# Editing a minibinder against Death-on-curing protein

Our starting design is a minibinder of 63 residues and three helices, and its target is Death-on-curing protein.

Starting binder: VPKSPKELTREEIERLGFHNVRAAYGPEKFLADRDEADAEIMEVGLRVGQKLAEAYDEALARR

Target: MKRISVEQVIKLHDKLVGATGGHTGVRDFKLLESALNNAYATFDGRDLYEALEAKCANICFCMVYNHPFIDGNKRIGLYVMLILLEYNEMKLDFSQDDLVDLGLGIANGTYKQDYIQKWIIDHKV

Predicted structure:
């Protein structure tokens, strides 16, 4: 799959925070690297998260959970997930209301990684 | 399966902070500092960002 680098995520975070408000800056670079790399982890020579949906859901969840930025961790988690899905040419069909609900459920902790992955699968064209 | 978005309050929608982003996500400003290596992913970032901004602005308009 096409991947996103730590440097690219930082650039996108700077633009997102500049547009939506909050402090720029990485709080913990190792936790940022972990949030982006955990999706590609293997055990016994096999991917822990094989599907694109599983990898992108894991990245979103880890960005929120690891809190690698000073601000906007919830915003960047959703943003990077959607970017990666489109960058890898996955077509989704969802309403604006579906997208708002997803973002709020992630932000308030209601939607965990399993739910996020299922949300992607349920909206795949 | 998501619950109805009609149950979200104005404060909950505003807390994510994607509202009022449309003006800041103008293509000229968003893409101005990209280098050639980042060009494709920054174009995707613009499209996704505009979609998020649209969804949140519409949700606030209904409240």
């Amino acid at each position: 799959m096409k991947r996103i680098s730590v440097e690219q995520v930082i650039k996108l975070h700077d633009k997102l925070v500049g547009a939506t408000g909050g402090h720029t800056g990485v709080r913990d670079f190792k936790l940022l690297e972990s949030a982006l790399n955990n999706a590609y982890a293997t055990f016994d020579g096999r991917d822990l998260y094989e599907a694109l949906e599983a990898k992108c859901a894991n990245i979103c969840f880890c960005m929120v959970y690891n809190h690698p930025f000073i601000d906007g961790n919830k915003r960047i988690g959703l943003y990077v997930m959607l970017i990666l899905l489109e960058y890898n040419e996955m077509k989704l069909d969802f309403s604006q209301d579906d997208l708002v609900d997803l973002g709020l459920g992630i932000a308030n902790g209601t939607y965990k990684q399993d739910y996020i992955q299922k949300w992607i699968i349920d909206h795949k064209v | 399966v998501p619950k109805s978005p009609k149950e979200l309050t104005r404060e909950e929608i505003e807390r994510l902070g994607f509202h009022n982003v449309r003006a800041a996500y103008g293509p000229e400003k968003f893409l101005a500092d990209r280098d050639e290596a980042d060009a494709e992913i920054m174009e995707v970032g613009l499209r996704v960002g505009q979609k998020l901004a649209e969804a949140y602005d519409e949700a606030l308009a209904r409240r």

Every structure and outcome here is a model's prediction, plausible but untested by experiment.

The binder's helix 1 rests on target L16, A19, L78 and L104, while helix 2 touches target K15. Helix 3 lays I41, V44, V48 and L52 along a hydrophobic strip that includes target Y79, L82, I83 and Y87, flanked by salt bridges to target K2, K11 and E86. Residues belong to the binder unless introduced as the target's. Each trial edits the best design so far, called the reference.

## Trial 1

Q: F18 rests on target L16, R75 and L78, and the backbone of G45 hydrogen-bonds to target Y79. Is the F18L, G45A variant predicted to bind more strongly?

A: Yes, and it becomes the reference. The binder shifts, leaving L18 without a lasting contact, while A45 keeps the hydrogen bond and reaches target I83. Alanine may steady the helix and fill a small gap, though either edit could be responsible.

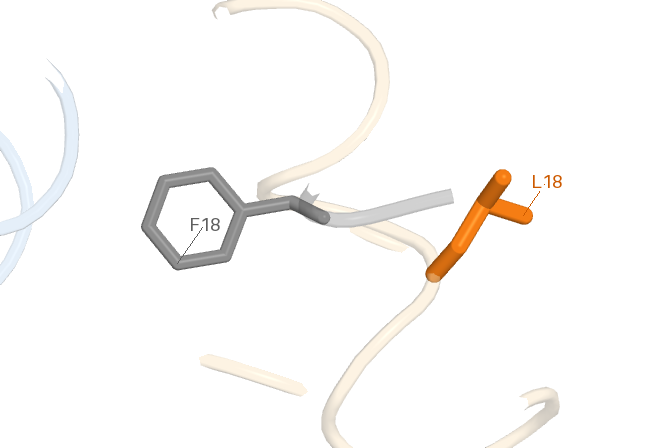
F18L, with the old binder overlaid on the new pose and no target residue near enough to draw; close-ups show old side chains gray, new ones orange and target residues blue. In every panel, a dashed line is a polar contact in that particular model; some don't hold up in repeat predictions, and the text doesn't count them.

## Trial 2

Q: Y25 lies against target K15 and A19, and A55 grazes target F94 and Q96. What affinity change is expected from Y25H with A55G?

A: A large predicted decrease, so the reference stays. The model cannot place this binder reliably. Histidine offers less packing surface, and glycine may loosen helix 3.

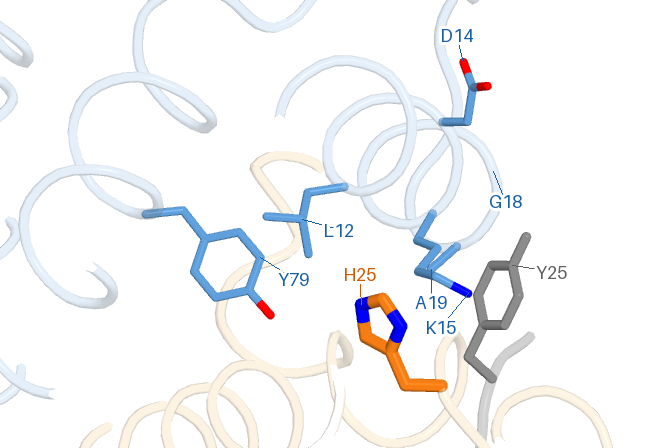
Y25H overlaid on the earlier pose, near target K15, A19 and Y79.

## Trial 3

Q: Y25 still meets target K15 and A19, while M42 in helix 3 touches target K11 and L12. Are Y25E and M42L tolerated without loss of affinity?

A: No, predicted affinity falls steeply, and we keep neither. No dependable binding arrangement emerges. Both losses so far replace Y25, hinting that its ring matters here, but neither isolates it.

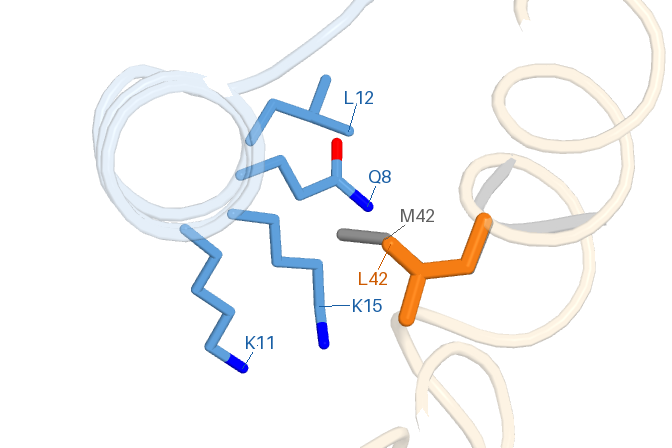
M42L beside target Q8, K11, L12 and K15.

## Trial 4

Q: R15 has no stable partner, H19 brushes target L16, A19 and T20, A37 grazes target Q8, and V44 nestles against target I83, E86 and Y87. Do R15Q, H19E, A37L and V44L make a stronger binder?

A: No, a far weaker one is predicted, and the reference holds. Its placement is uncertain, so contacts cannot explain the loss. Leucine may be too long for the space V44 occupies.

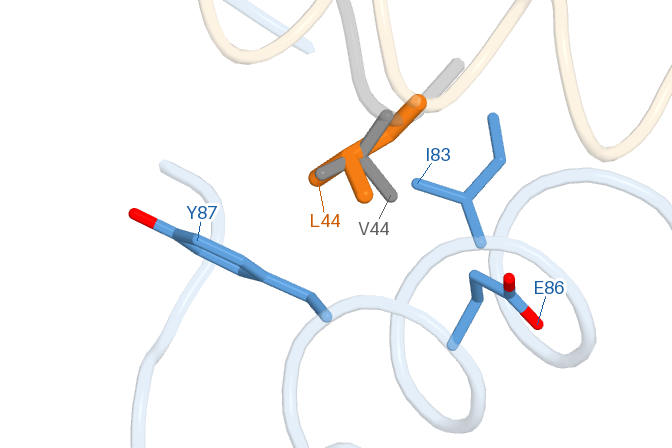
V44L beside target I83, E86 and Y87.

## Trial 5

Q: In helix 1, T9 touches target K74 and L104, while G17 has no regular contact. What should T9D with G17F do to affinity?

A: The model predicts an increase, and both edits carry forward. D9 forms a salt bridge with target K74, and F17 settles on target Q96 and L99. Pairing opposite charges and covering hydrophobic surface could each contribute.

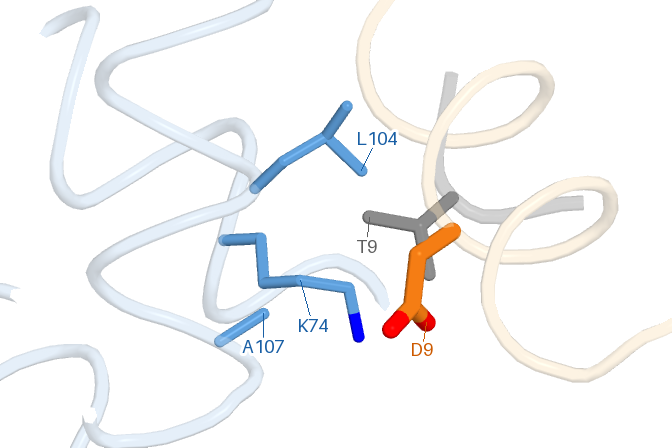
T9D near target K74, L104 and A107.

## Trial 6

Q: E12 now forms salt bridges with target K74 and R75, and V44 sits on target I83, E86 and Y87. A59 and, faintly, R63 touch target Q96. Does affinity survive E12G, V44L, A59L and R63L?

A: No, the computed loss is large, and the edits are dropped. The binder finds no convincing position. Losing E12's charge is a plausible cause, as is V44L, shared with trial 4.

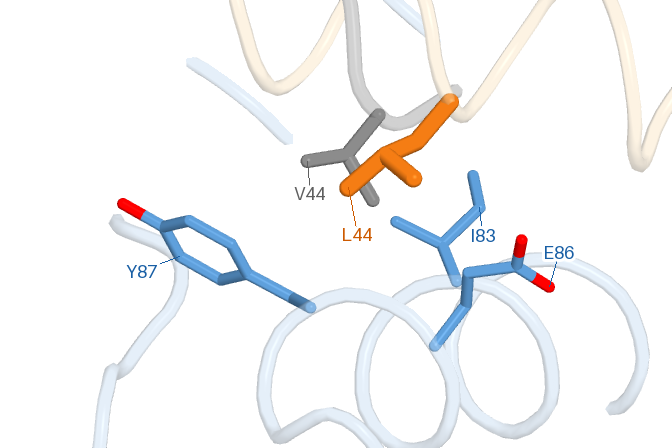
V44L with target I83, E86 and Y87.

## Trial 7

Q: E12 pairs with target K74 and R75, and the binder's L16 leans on target R75 and Y79. Is the E12L, L16F variant a stronger binder?

A: No, it is modelled as much weaker, so the reference stands. L12 still touches target R75, and F16 adds target L16, but both salt bridges vanish, along with N20's hydrogen bond to target Y79. Hydrophobic packing seems a poor substitute beside these positive charges.

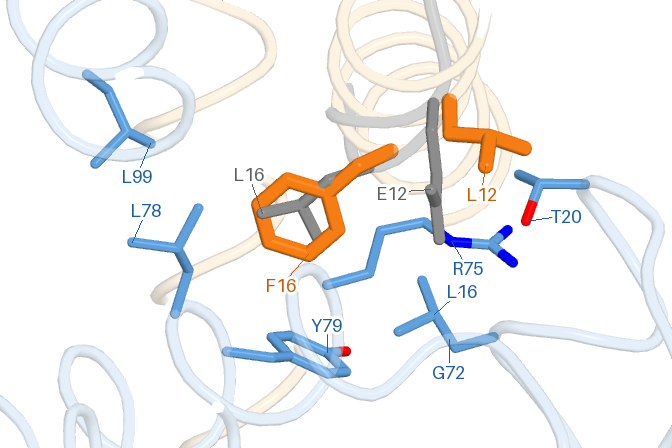
L16F and E12L among target L16, R75, L78 and Y79.

## Trial 8

Q: F30 holds target K15, D38 bonds with target Q8 and K11, I41 sits among target I4, Q8, I83 and Y87, and Y56 skims target Q96. What affinity change is expected from F30I, D38E, I41F and Y56R?

A: A predicted decrease, so none is kept. I30 loses contact, E38 retains only the salt bridge, and R56 stays marginal. F41 trades target I83 and Y87 for target L12, suggesting that a ring fits this hollow less well.

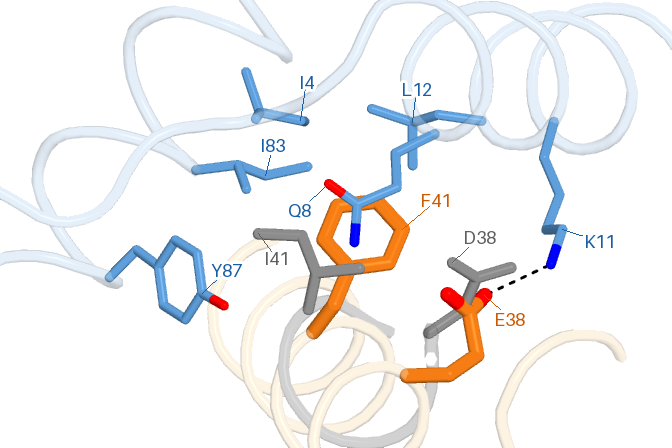
I41F and D38E near target I4, Q8, K11, I83 and Y87.

## Trial 9

Q: I13 touches target K74, V100, G103 and L104, and H19 meets target K15, L16, A19, T20 and Y79. R22 hydrogen-bonds to the backbone of target A19, and K29 brushes target K15. Are I13V, H19F, R22I and K29G tolerated?

A: No, modelled affinity drops, and the reference remains. V13 gains target L78 but loses target K74 and L104, F19 leaves target Y79, and I22 and G29 have no lasting partners. The shorter valine or a glycine-loosened helix 2 might be responsible.

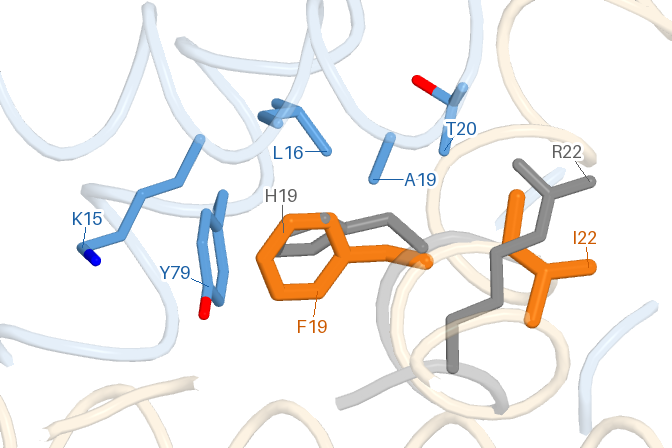
H19F and R22I near target K15, L16, A19, T20 and Y79.

## Trial 10

Q: N20 hydrogen-bonds to target Y79, and D38 engages target Q8 and K11. Does N20E with D38W give a stronger binder?

A: No, predicted binding is far weaker, and both are discarded. The modelled complex is too uncertain to read. Tryptophan may crowd a polar site, or glutamate may bury an unpaired charge.

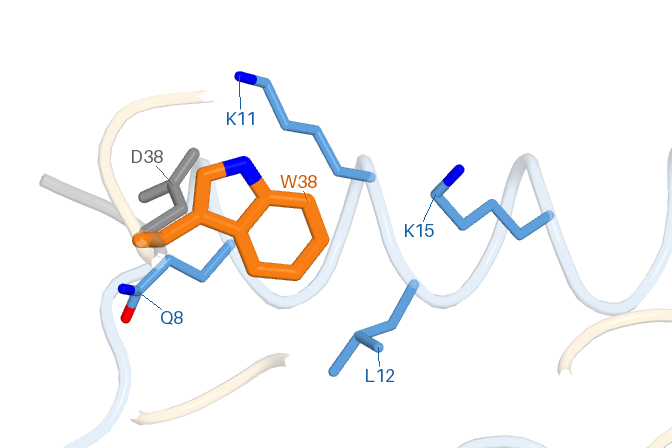
D38W beside target Q8, K11, L12 and K15.

## Trial 11

Q: F30 and, lightly, K29 touch target K15. In helix 3, E40 bonds with target K2 and Y87, and R47 pairs with target E86. How should K29R, F30Y, E40F and R47K change affinity?

A: A large decrease is expected, leaving the reference in place. R29 and Y30 disengage. F40 and K47 still touch target Y87 and E86 respectively, but their salt bridges are gone, which probably contributes to the loss.

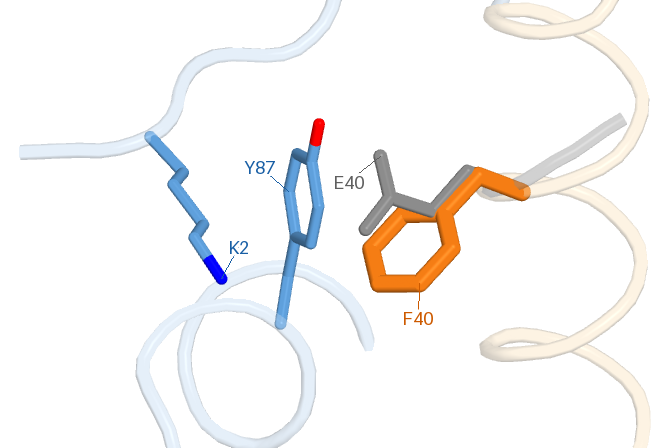
E40F beside target K2 and Y87.

## Trial 12

Q: Neither P5 in helix 1 nor G49 in helix 3 consistently touches the target in the reference. Are P5K and G49A tolerated without loss of affinity?

A: Yes, predicted affinity even improves, and this is our new reference. K5 just reaches target A107, and A49 has no regular partner. These contacts explain little; replacing proline and glycine may stabilize the helices.

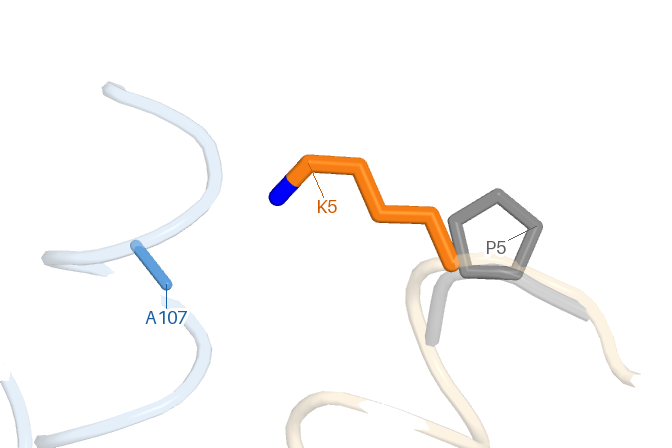
P5K near target A107.

## Trial 13

Q: R22 bonds to the backbone of target A19, and V48 lies on target Y79, L82, I83 and E86. A37 grazes target Q8, and A55 skims target F94, S95 and Q96. Is the R22T, A37V, V48I, A55S variant a stronger binder?

A: No, it is computed to be weaker and is set aside. T22 loses the bond, V37 and I48 keep the same neighbours, and S55 hydrogen-bonds to the backbone of target Q96. Elsewhere, D35 and D38 lose polar bonds to target K11 and Q8, perhaps outweighing the gains.

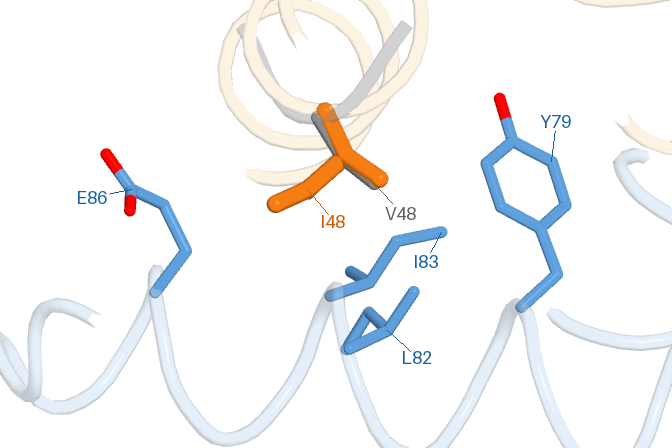
V48I against target Y79, L82, I83 and E86.

## Trial 14

Q: Salt bridges link E12 to target K74 and R75, loop residue D35 to target K11, and K51 to target E86. Y56 brushes target Q96. What affinity change is expected from E12Y, D35R, K51R and Y56F?

A: A steep predicted decrease, so we keep the reference. Y12 only grazes the basic pair, and R35 pairs with target E7 but sits near the like-charged target K11. R51 keeps its bridge and F56 stays peripheral, so the lost acids are the likelier cause.

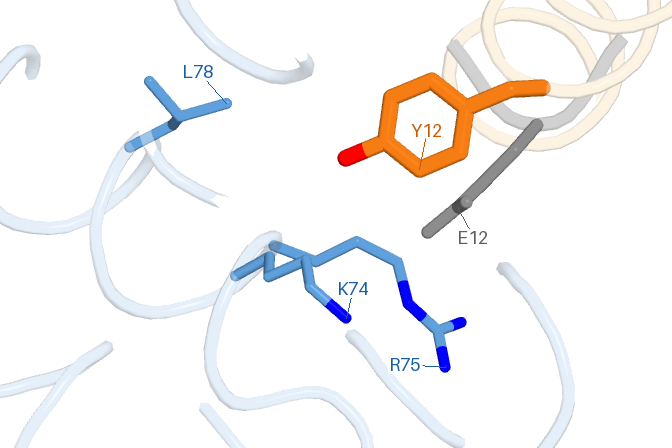
E12Y near target K74, R75 and L78, with the old binder overlaid on the new pose.

## Trial 15

Q: K6 rests on target L104, and R22 bonds to the backbone of target A19. Are K6W and R22V tolerated?

A: Yes, with predicted affinity about unchanged, though the edits are not carried forward. W6 also rests on target L104, while V22 loses contact. R22's hydrogen bond appears dispensable, unless tryptophan compensates.

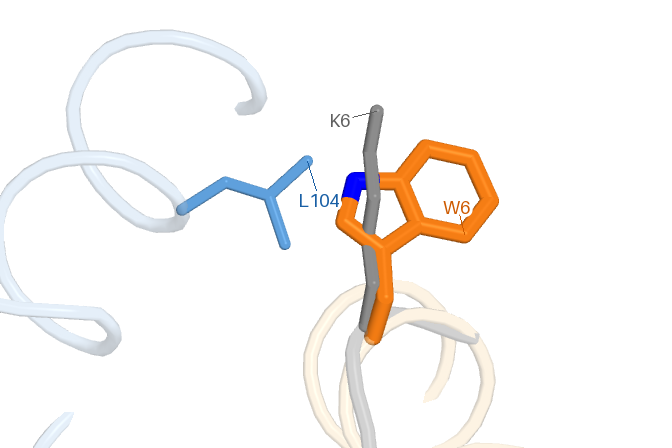
K6W beside target L104.

## Trial 16

Q: F17 covers target Q96 and L99, and H19 meets target K15, L16, T20 and Y79. R22 bonds to target A19, and A37 grazes target Q8. Do F17I, H19F, R22I and A37E make a stronger binder?

A: Yes, stronger in the prediction, and all four join the reference. I17 keeps the same partners, F19 adds target A19, and I22 disengages. E37 forms a salt bridge with target K11, despite the nearby negative charge of target E7. H19F and R22I also appear in the weaker variant of trial 9, so the accompanying edits seem to matter.

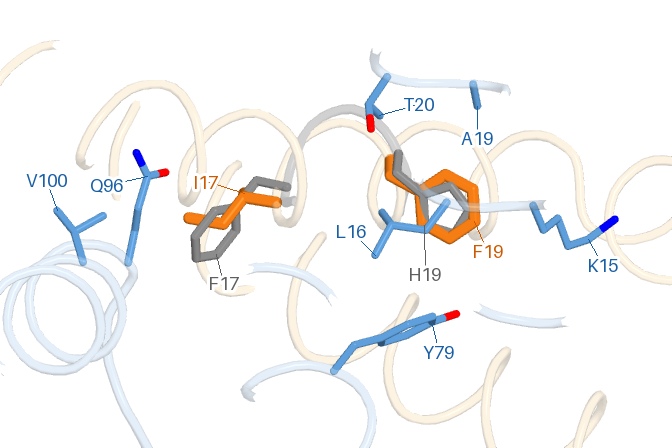
H19F and F17I near target K15, L16, A19, Y79 and Q96.

## Trial 17

Q: K6 lies on target L104, and I17 on target Q96 and L99. What should K6E with I17F do to affinity?

A: A decrease is predicted, and neither stays. E6 scarcely reaches target L104, F17 keeps both partners, and K5 loses a hydrogen bond to the backbone of target A107. Glutamate may cover leucine less well than lysine or tryptophan does, though I17F could also contribute.

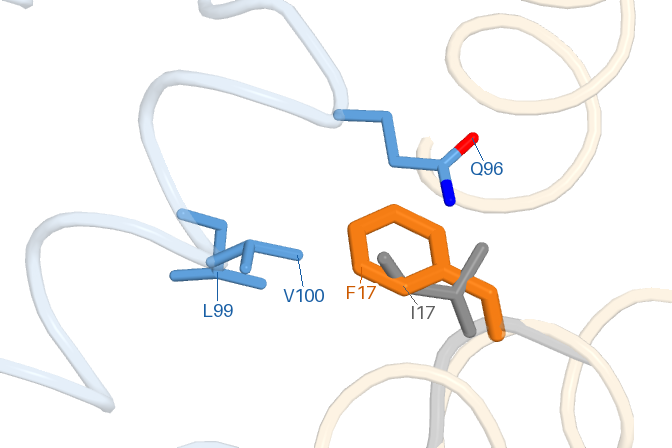
I17F beside target Q96, L99 and V100.

## Trial 18

Q: By now, neither Y25 in helix 1 nor K29 in helix 2 maintains a target contact. Does affinity survive Y25L with K29A?

A: No, computed affinity declines, and the reference holds. The replacements also stay off the target, so their own contacts give no explanation. F30 loses its packing against target K15 and E37 its salt bridge, suggesting an indirect effect on the binder's shape.

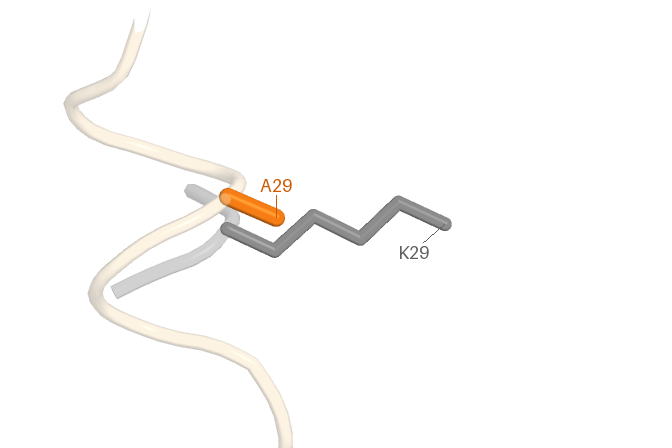
K29A, with no target residue near enough to draw.

## Trial 19

Q: R15 touches target T20 and the like-charged target R75, while D38 bonds with target Q8 and K11. Is the R15Q, D38S variant a stronger binder?

A: No, it is predicted to bind about as well, so the reference stays. Q15 retains only target T20, and S38 touches target K11 without a salt bridge. Reduced repulsion and new bridges from E12 and D33 may offset the lost bonds.

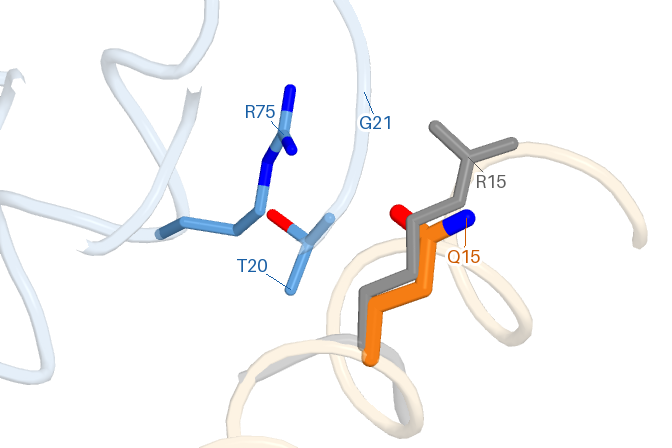
R15Q near target T20, G21 and R75.

## What this target wants from a binder

The best design comes from trial 16 and is predicted to bind far better than the start, with a confidently modelled interface. It carries P5K, T9D, G17I, F18L, H19F, R22I, A37E, G45A and G49A.

Final binder: VPKSKKELDREEIERLILFNVIAAYGPEKFLADRDEEDAEIMEVALRVAQKLAEAYDEALARR

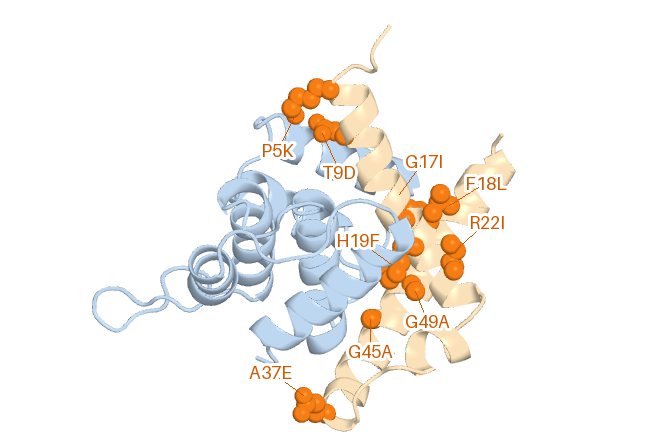
The whole final complex, with the target pale blue, the binder pale orange and side chains that differ from the start as orange spheres.

The predictions favor hydrophobic packing along two helices. In helix 1, I13, L16, I17 and F19 cover a surface including target L16, L78, Y79, L99 and L104. In helix 3, aliphatic I41, V44, A45, V48 and L52 follow target L82, I83 and Y87.

Around that core, they favor complementary charges: acids at binder positions 9 and 12 for target K74 and R75, at 35 and 37 for target K11, and at 40 for target K2, with arginine at 47 for target E86. Position 38 accepts aspartate or, alongside R15Q, serine.

Because edits come in groups, the cautions are inferences. The predictions weigh against removing the acids at 12 or 40, enlarging residues 38, 41 or 44, introducing glycine into helices, and replacing Y25, even where it no longer holds a target contact.